Side-chain swaps in a minibinder against ribonuclease VapC

The target was ribonuclease VapC from Coriobacteriaceae: MTDPKRNNVLRLLLDTNIWLDYFLARSTHHAVVDTLIASAANREDIALYVTSLSLKDIAYQLAAQMQADVRRSGKRVDENSASAAREVAWGCVRNVLEKAIVLPIGYDEVLRAFTFKPLHDDLEDDLVLGAMEASGVAVLVTHDQKLAKHAEGICFTAEEALALLDGRG

The starting binder was: SIREPTPEFEEAFERLKRAVADGDERGAFEAAREAYKLDPDILGHMGLRYFSSLGDPEFMLAFLEAYLLAVEDVER

Backbone model:
Amino acid sequence: MTDPKRNNVLRLLLDTNIWLDYFLARSTHHAVVDTLIASAANREDIALYVTSLSLKDIAYQLAAQMQADVRRSGKRVDENSASAAREVAWGCVRNVLEKAIVLPIGYDEVLRAFTFKPLHDDLEDDLVLGAMEASGVAVLVTHDQKLAKHAEGICFTAEEALALLDGRG
Amino acid sequence: SIREPTPEFEEAFERLKRAVADGDERGAFEAAREAYKLDPDILGHMGLRYFSSLGDPEFMLAFLEAYLLAVEDVER
Repeated sequence: MTDPKRNNVLRLLLDTNIWLDYFLARSTHHAVVDTLIASAANREDIALYVTSLSLKDIAYQLAAQMQADVRRSGKRVDENSASAAREVAWGCVRNVLEKAIVLPIGYDEVLRAFTFKPLHDDLEDDLVLGAMEASGVAVLVTHDQKLAKHAEGICFTAEEALALLDGRG
Repeated sequence: SIREPTPEFEEAFERLKRAVADGDERGAFEAAREAYKLDPDILGHMGLRYFSSLGDPEFMLAFLEAYLLAVEDVER
């Protein structure tokens, strides 16, 4: 017999770019992603997820964005600015962990990824799909059109995910 | 629930924004230090969001320098 509370929880995996849109105001998607994450945090019937692969990429890409901004100012990235960027990126990862549960990518998830190769021949994406299958997380929030095309019914844009949240209330 | 900035934090962050805009390095450090003590991760998040969106990238450099000084001062 399953726990009724577990059956009622909508589980959303947010891909790397959704988390980046949350932290960076550069995207037209920032406002909708900010709303999605805030709404989910206020509801016990919604759970947010992040893969361990995404955490690495989030930290790397946020630090890279800050260093790119320094270079655009006409200055070389030095150790002080790089160190500050790393510290900010670590803090952003801690912020993600306050909001989301980490999905592991271990041996079982890797084996499951091979089953997705005929549908979508991209190992990184298939590792994410494998992690979702192993954990029972059925919704991936993403704006990746190529993946959405091959994983119909699993992939939702940030706007579509918000509609799912609204429809549950 | 999501941790929200306090009014005290928001006041410090507004001072940081003004100090960076004015080229006031001492003021930027002092504001960043106060905001860091209140919440280092929110300072990182809001600073990244705000200063990366500006059209003048030297402000990101100024923010990162103030942040590092705040880290070094507080974590000493």

Every structure and effect described here was computed, and none was confirmed by experiment.

The first step was p.Val71Lys, and predicted binding improved. In helix 4 of the binder, Val71 had made no consistent contact with the target, whereas lysine lay against the target's Glu87. A longer, positively charged side chain plausibly suited this acidic neighbour. The binder's Arg3 and Arg49 also gained hydrogen bonds to target Glu98 and Tyr22, respectively. This variant became the parent sequence, the design on which further swaps were made.

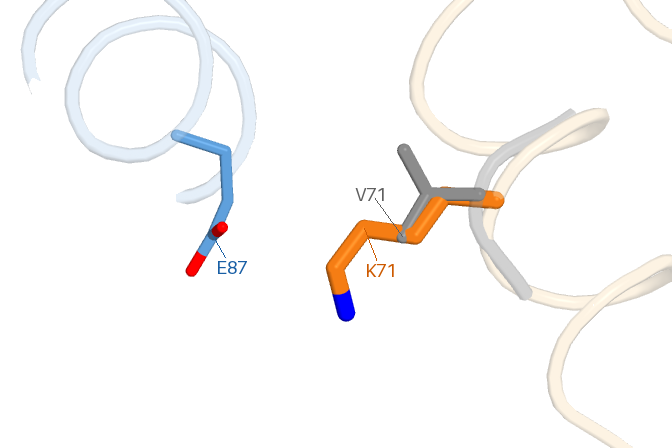
The p.Val71Lys swap beside target Glu87, with the old side chain in gray, the new one in orange and the target in blue. Throughout, dashed lines are the polar contacts of just the one model drawn; some don't hold up in repeat predictions, and the text doesn't count them.

The next step evaluated p.Gly44Tyr, and the result was predicted to be a far looser binder than the parent sequence. Gly44, in binder helix 3, had only grazed target Val88. With tyrosine there, the complex could not be modelled reliably, perhaps because the ring had no room between the helix and the target. The swap was dropped.

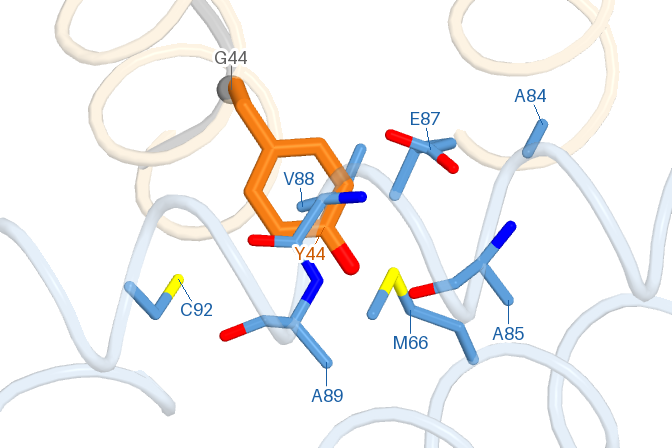
The p.Gly44Tyr variant laid onto the parent's pose, with target Met66, Ala84, Ala85, Glu87, Val88, Ala89 and Cys92.

Carrying p.Phe63Arg, the binder was severely impaired in predicted binding. Phe63 in helix 4 had rested on target Val88, and the arginine variant yielded no trustworthy arrangement of the two proteins. Replacing an aromatic ring with a charge beside a nonpolar side chain was probably costly, so phenylalanine stayed.

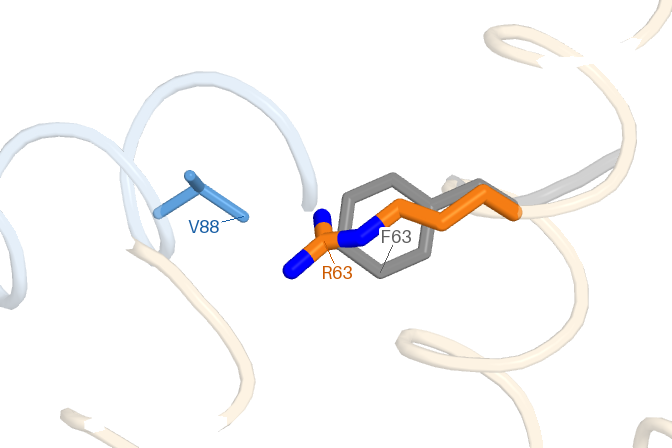
The p.Phe63Arg swap beside target Val88.

Introduced into helix 3, p.Leu48Trp badly compromised the modelled affinity. The binder's Leu48 had nestled among target Leu24, Leu62, Met66 and Val88, while the tryptophan variant could not be placed with confidence. Tryptophan is also hydrophobic, so its bulk and rigid shape were the likely problem. Leucine was kept.

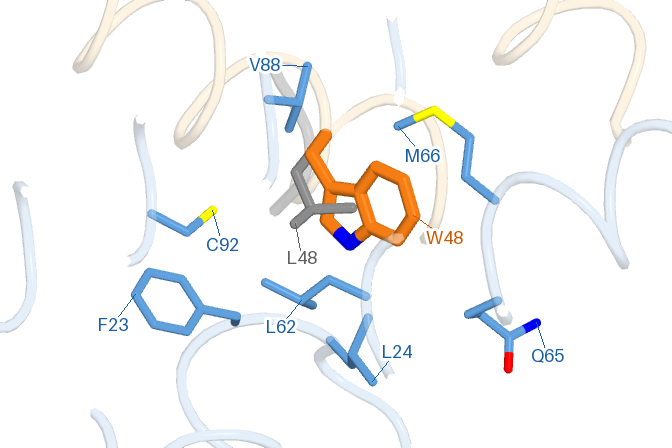
The p.Leu48Trp swap among target Phe23, Leu24, Leu62, Gln65, Met66, Val88 and Cys92.

When p.Arg49Tyr and p.Phe63Tyr were made together, predicted binding held. In binder helix 3, Arg49 had formed a hydrogen bond with target Tyr22 and a salt bridge with Asp34. Tyrosine instead lay against target Phe23, Leu24, Ala25 and His30, while the binder's new Tyr63 only brushed Val88. Fresh packing may have offset the lost polar bonds, although the two swaps could not be judged separately. The parent sequence remained as it was.

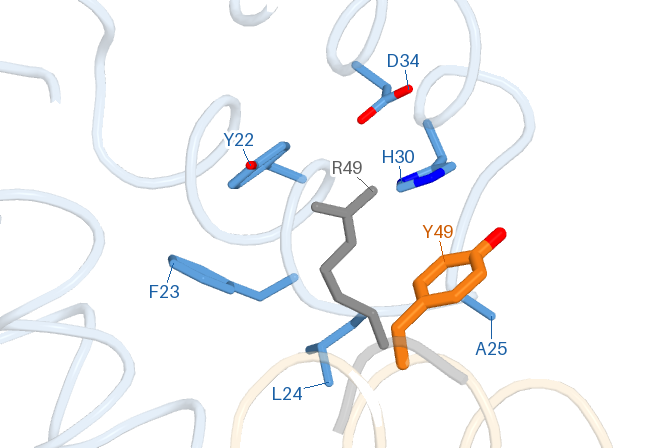
The p.Arg49Tyr swap with target Tyr22, Phe23, Leu24, Ala25, His30 and Asp34.

The following step tested p.Leu48Gly, giving a binder expected to be far looser than the parent sequence. Of leucine's contacts with the target's hydrophobic patch, only a faint touch on Val88 survived. The binder shifted, and its Arg3 and Arg49 lost their hydrogen bonds to the target. Taken with the tryptophan result, this suggested that the patch needed filling by a side chain of about leucine's size. The swap was discarded.

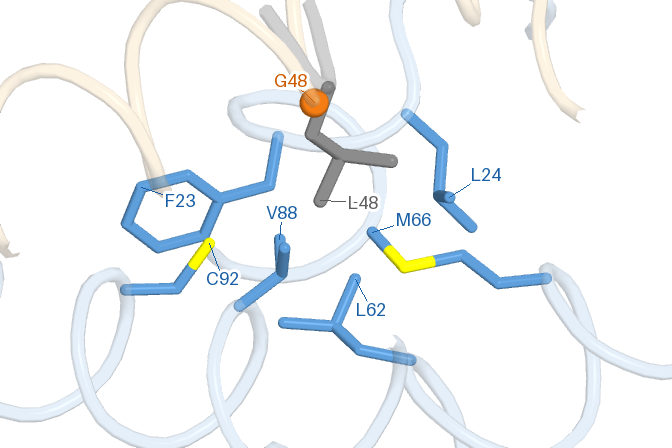
The p.Leu48Gly swap among target Phe23, Leu24, Leu62, Met66, Val88 and Cys92.

With p.Ser1Asn, the binder was essentially unchanged in predicted binding. At the tip of its opening loop, serine and asparagine alike only skimmed target Glu98, so there was apparently little to gain or lose. Serine stayed.

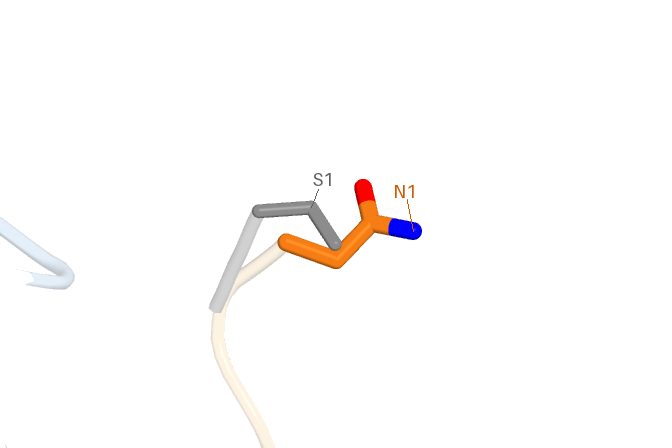
The p.Ser1Asn swap, with no target residue near enough to draw.

Placed in helix 3, p.Pro40Lys left the computed affinity about the same. Proline had made no lasting target contact, and lysine brought a positive charge near the target's positive Arg94. Any repulsion seemed mild, perhaps because a flexible lysine can turn toward solvent, and contacts elsewhere were both gained and lost. The swap was not carried forward.

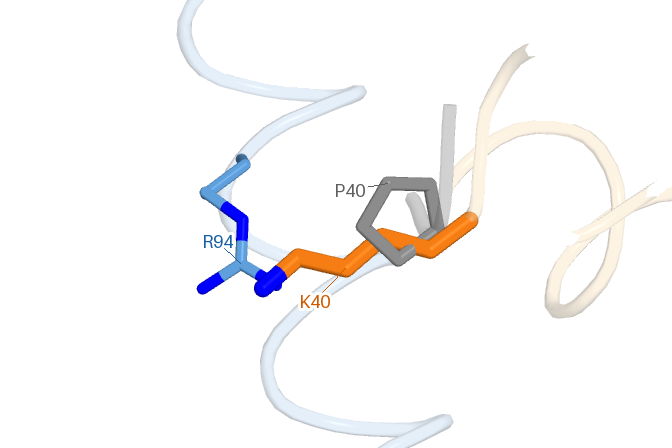
The p.Pro40Lys swap beside target Arg94.

Next came p.Arg3Lys, and predicted binding worsened. From the binder's opening loop, Arg3 had held target Glu98 through a salt bridge and a backbone hydrogen bond, but lysine scarcely reached it. Charge alone thus appeared insufficient: arginine is longer, and its flat guanidinium group can engage both oxygens of a carboxylate. The parent sequence kept Arg3.

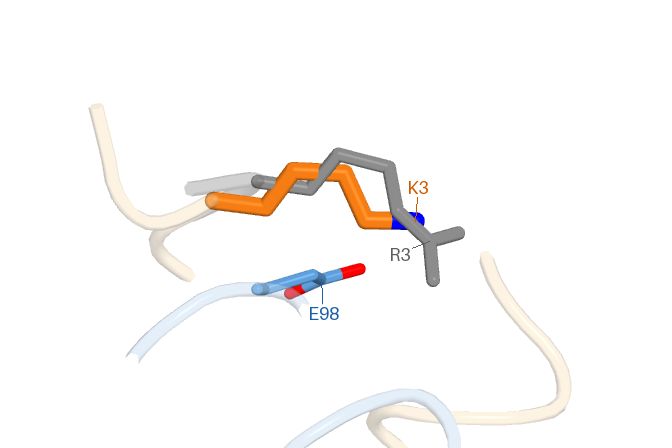
The p.Arg3Lys swap beside target Glu98.

Evaluating p.Leu68Gly gave a binder predicted to be far tighter than the parent sequence. Leu68 in helix 4 had pressed against target Asn80, whereas glycine only lightly touched Asn80 and Ala84. Along the same binder helix, Leu61 gained contact with target Ser73, and Tyr67 with target Ala84. Removing a bulky, nonpolar group from beside a polar residue may have let the helix settle more favourably. This variant became the parent sequence.

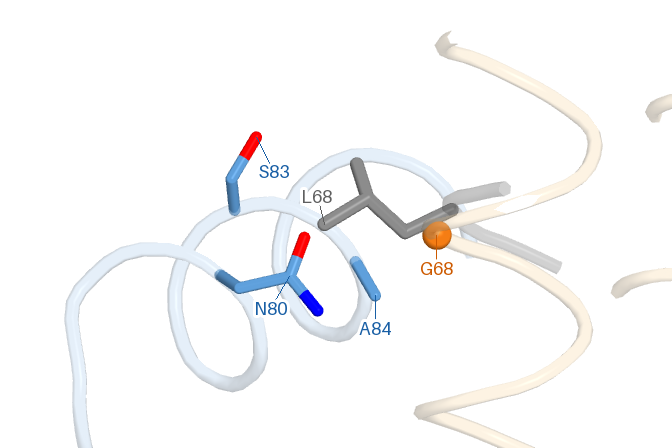
The p.Leu68Gly swap with target Asn80, Ser83 and Ala84.

Bearing p.Glu58Phe, the binder was roughly level with its new parent in modelled binding. Glu58 in helix 4 had made glancing contact with target Ser73, and phenylalanine leaned on it more fully. Elsewhere, binder Leu48 and Ser52 lost contact with target Leu24, and Arg49 lost its hydrogen bond to target Tyr22. These changes may have cancelled out, and glutamate was retained.

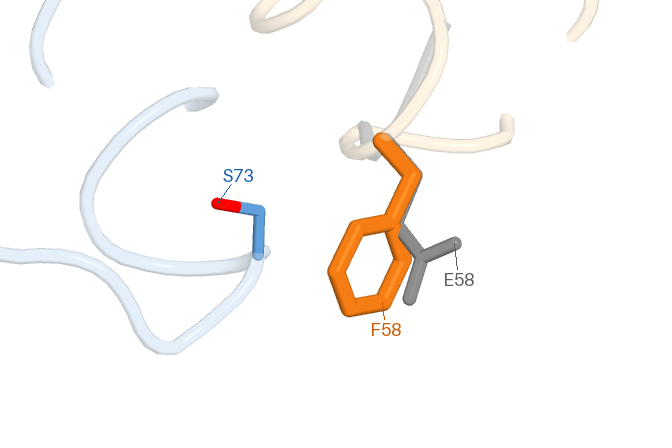
The p.Glu58Phe swap beside target Ser73.

Introduced together, p.Gly44Leu and p.Arg49Asp sharply lowered the predicted affinity. Where glycine had grazed target Val88, leucine met Gly91 and Cys92. Aspartate formed a hydrogen bond with target His30 but gave up arginine's contacts with Tyr22, Phe23 and Asp34. The binder shifted, and its opening loop lost contacts with target Glu98 and Lys99. Crowding at position 44, a negative charge where target Asp34 had found a positive partner, or both could have been responsible. Neither swap was kept.

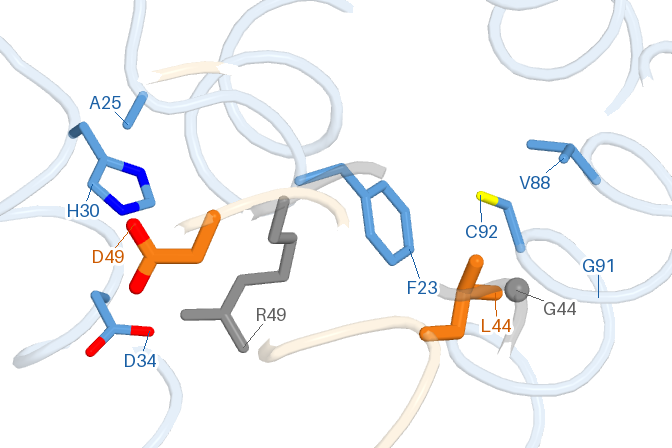
The p.Arg49Asp and p.Gly44Leu swaps with target Phe23, Ala25, His30, Asp34, Val88, Gly91 and Cys92.

Another step paired p.Arg49Leu with p.Leu64Val, and computed binding worsened greatly. Leu49 found no stable partner on the target to replace those of arginine. In binder helix 4, the shorter Val64 still reached target Ala84 but no longer Met66. Since both positions lost contacts, neither could be blamed alone, and the parent sequence stood.

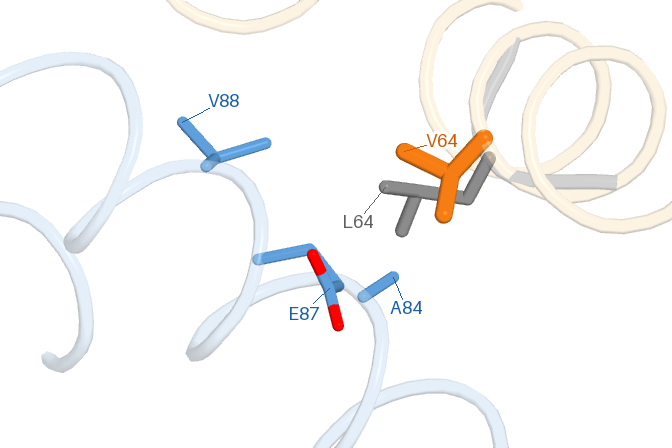
The p.Leu64Val swap, with the parent laid onto the new pose, beside target Ala84, Glu87 and Val88.

The combination of p.Gly44Ser and p.Glu72Arg produced a binder predicted to be tighter than the parent sequence. Serine fitted against target Val88 and Gly91, where glycine had offered almost nothing, and binder His45 and Leu48 gained contact with target Cys92. In binder helix 4, Glu72 had lacked a steady partner, while arginine formed a hydrogen bond with target Asn80. Serine was probably small enough to add contact without crowding, though either swap might have supplied the gain. Both entered the parent sequence.

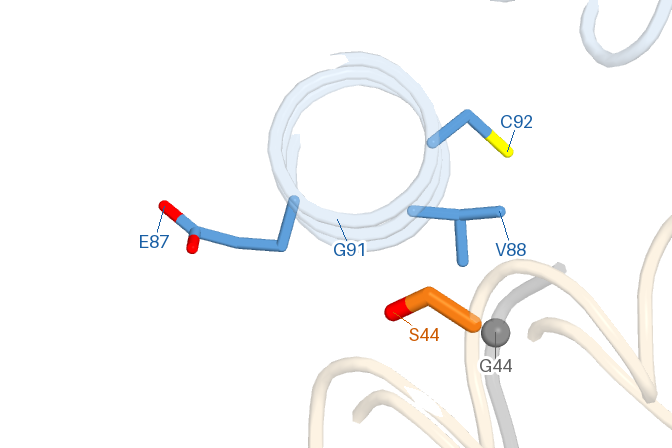
The p.Gly44Ser swap with target Glu87, Val88, Gly91 and Cys92.

Carrying p.Met60His, the binder was impaired in predicted binding relative to that parent. Met60 in helix 4 had rested against target Asp69. Histidine kept that contact, added a hydrogen bond to it and reached target Met66. Binder Glu65 also gained a salt bridge with target Lys75, while Pro57 lost touch with target Ser73. These mostly added contacts did not explain the decline. Methionine stayed.

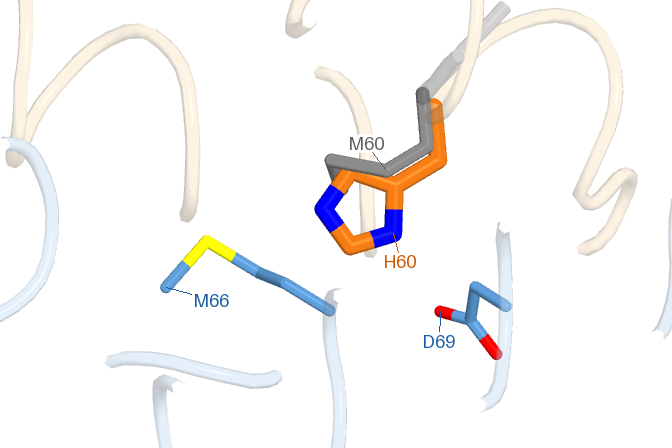
The p.Met60His swap with target Met66 and Asp69.

The best design overall carried p.Gly44Ser, p.Leu68Gly, p.Val71Lys and p.Glu72Arg. Its interface was modelled with confidence, and its predicted binding was far better than that of the starting binder.

Its sequence was: SIREPTPEFEEAFERLKRAVADGDERGAFEAAREAYKLDPDILSHMGLRYFSSLGDPEFMLAFLEAYGLAKRDVER

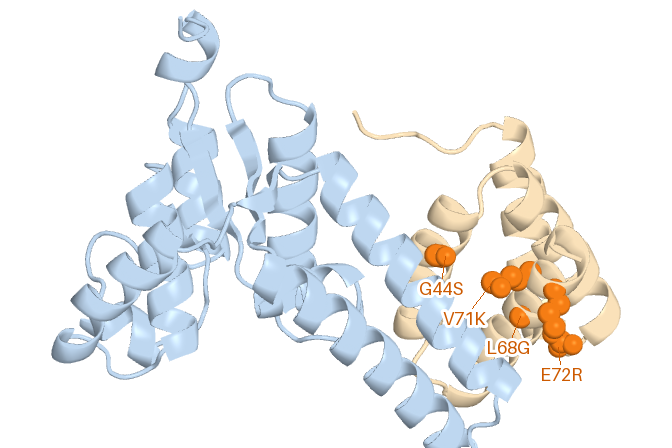
The whole final complex, with the target in pale blue, the binder in pale orange and side chains that differ from the start as orange spheres.

Against this target, the predictions favoured a hydrophobic centre built from binder helices 3 and 4. Leucine at position 48 filled the patch around target Leu62, Met66, Val88 and Cys92, and an aromatic ring at 63 lay beside Val88. Binder Leu64 and Tyr67 extended this surface, although neither was tested alone, and methionine was preferred to histidine at 60. Small residues suited two positions: glycine or serine at 44, and glycine at 68.

Around that centre, the predictions favoured long, positively charged binder side chains: Arg3 for target Glu98, Lys71 for target Glu87 and, on the evidence of paired swaps only, Arg72 for target Asn80 and Arg49 for target Asp34 and Tyr22. Tyrosine appeared tolerable at 49, whereas aspartate and leucine there occurred only in pairs that fared far worse. The predictions argued against bulk at 44, a much larger or smaller residue at 48, arginine at 63, leucine at 68 and lysine as a stand-in for Arg3.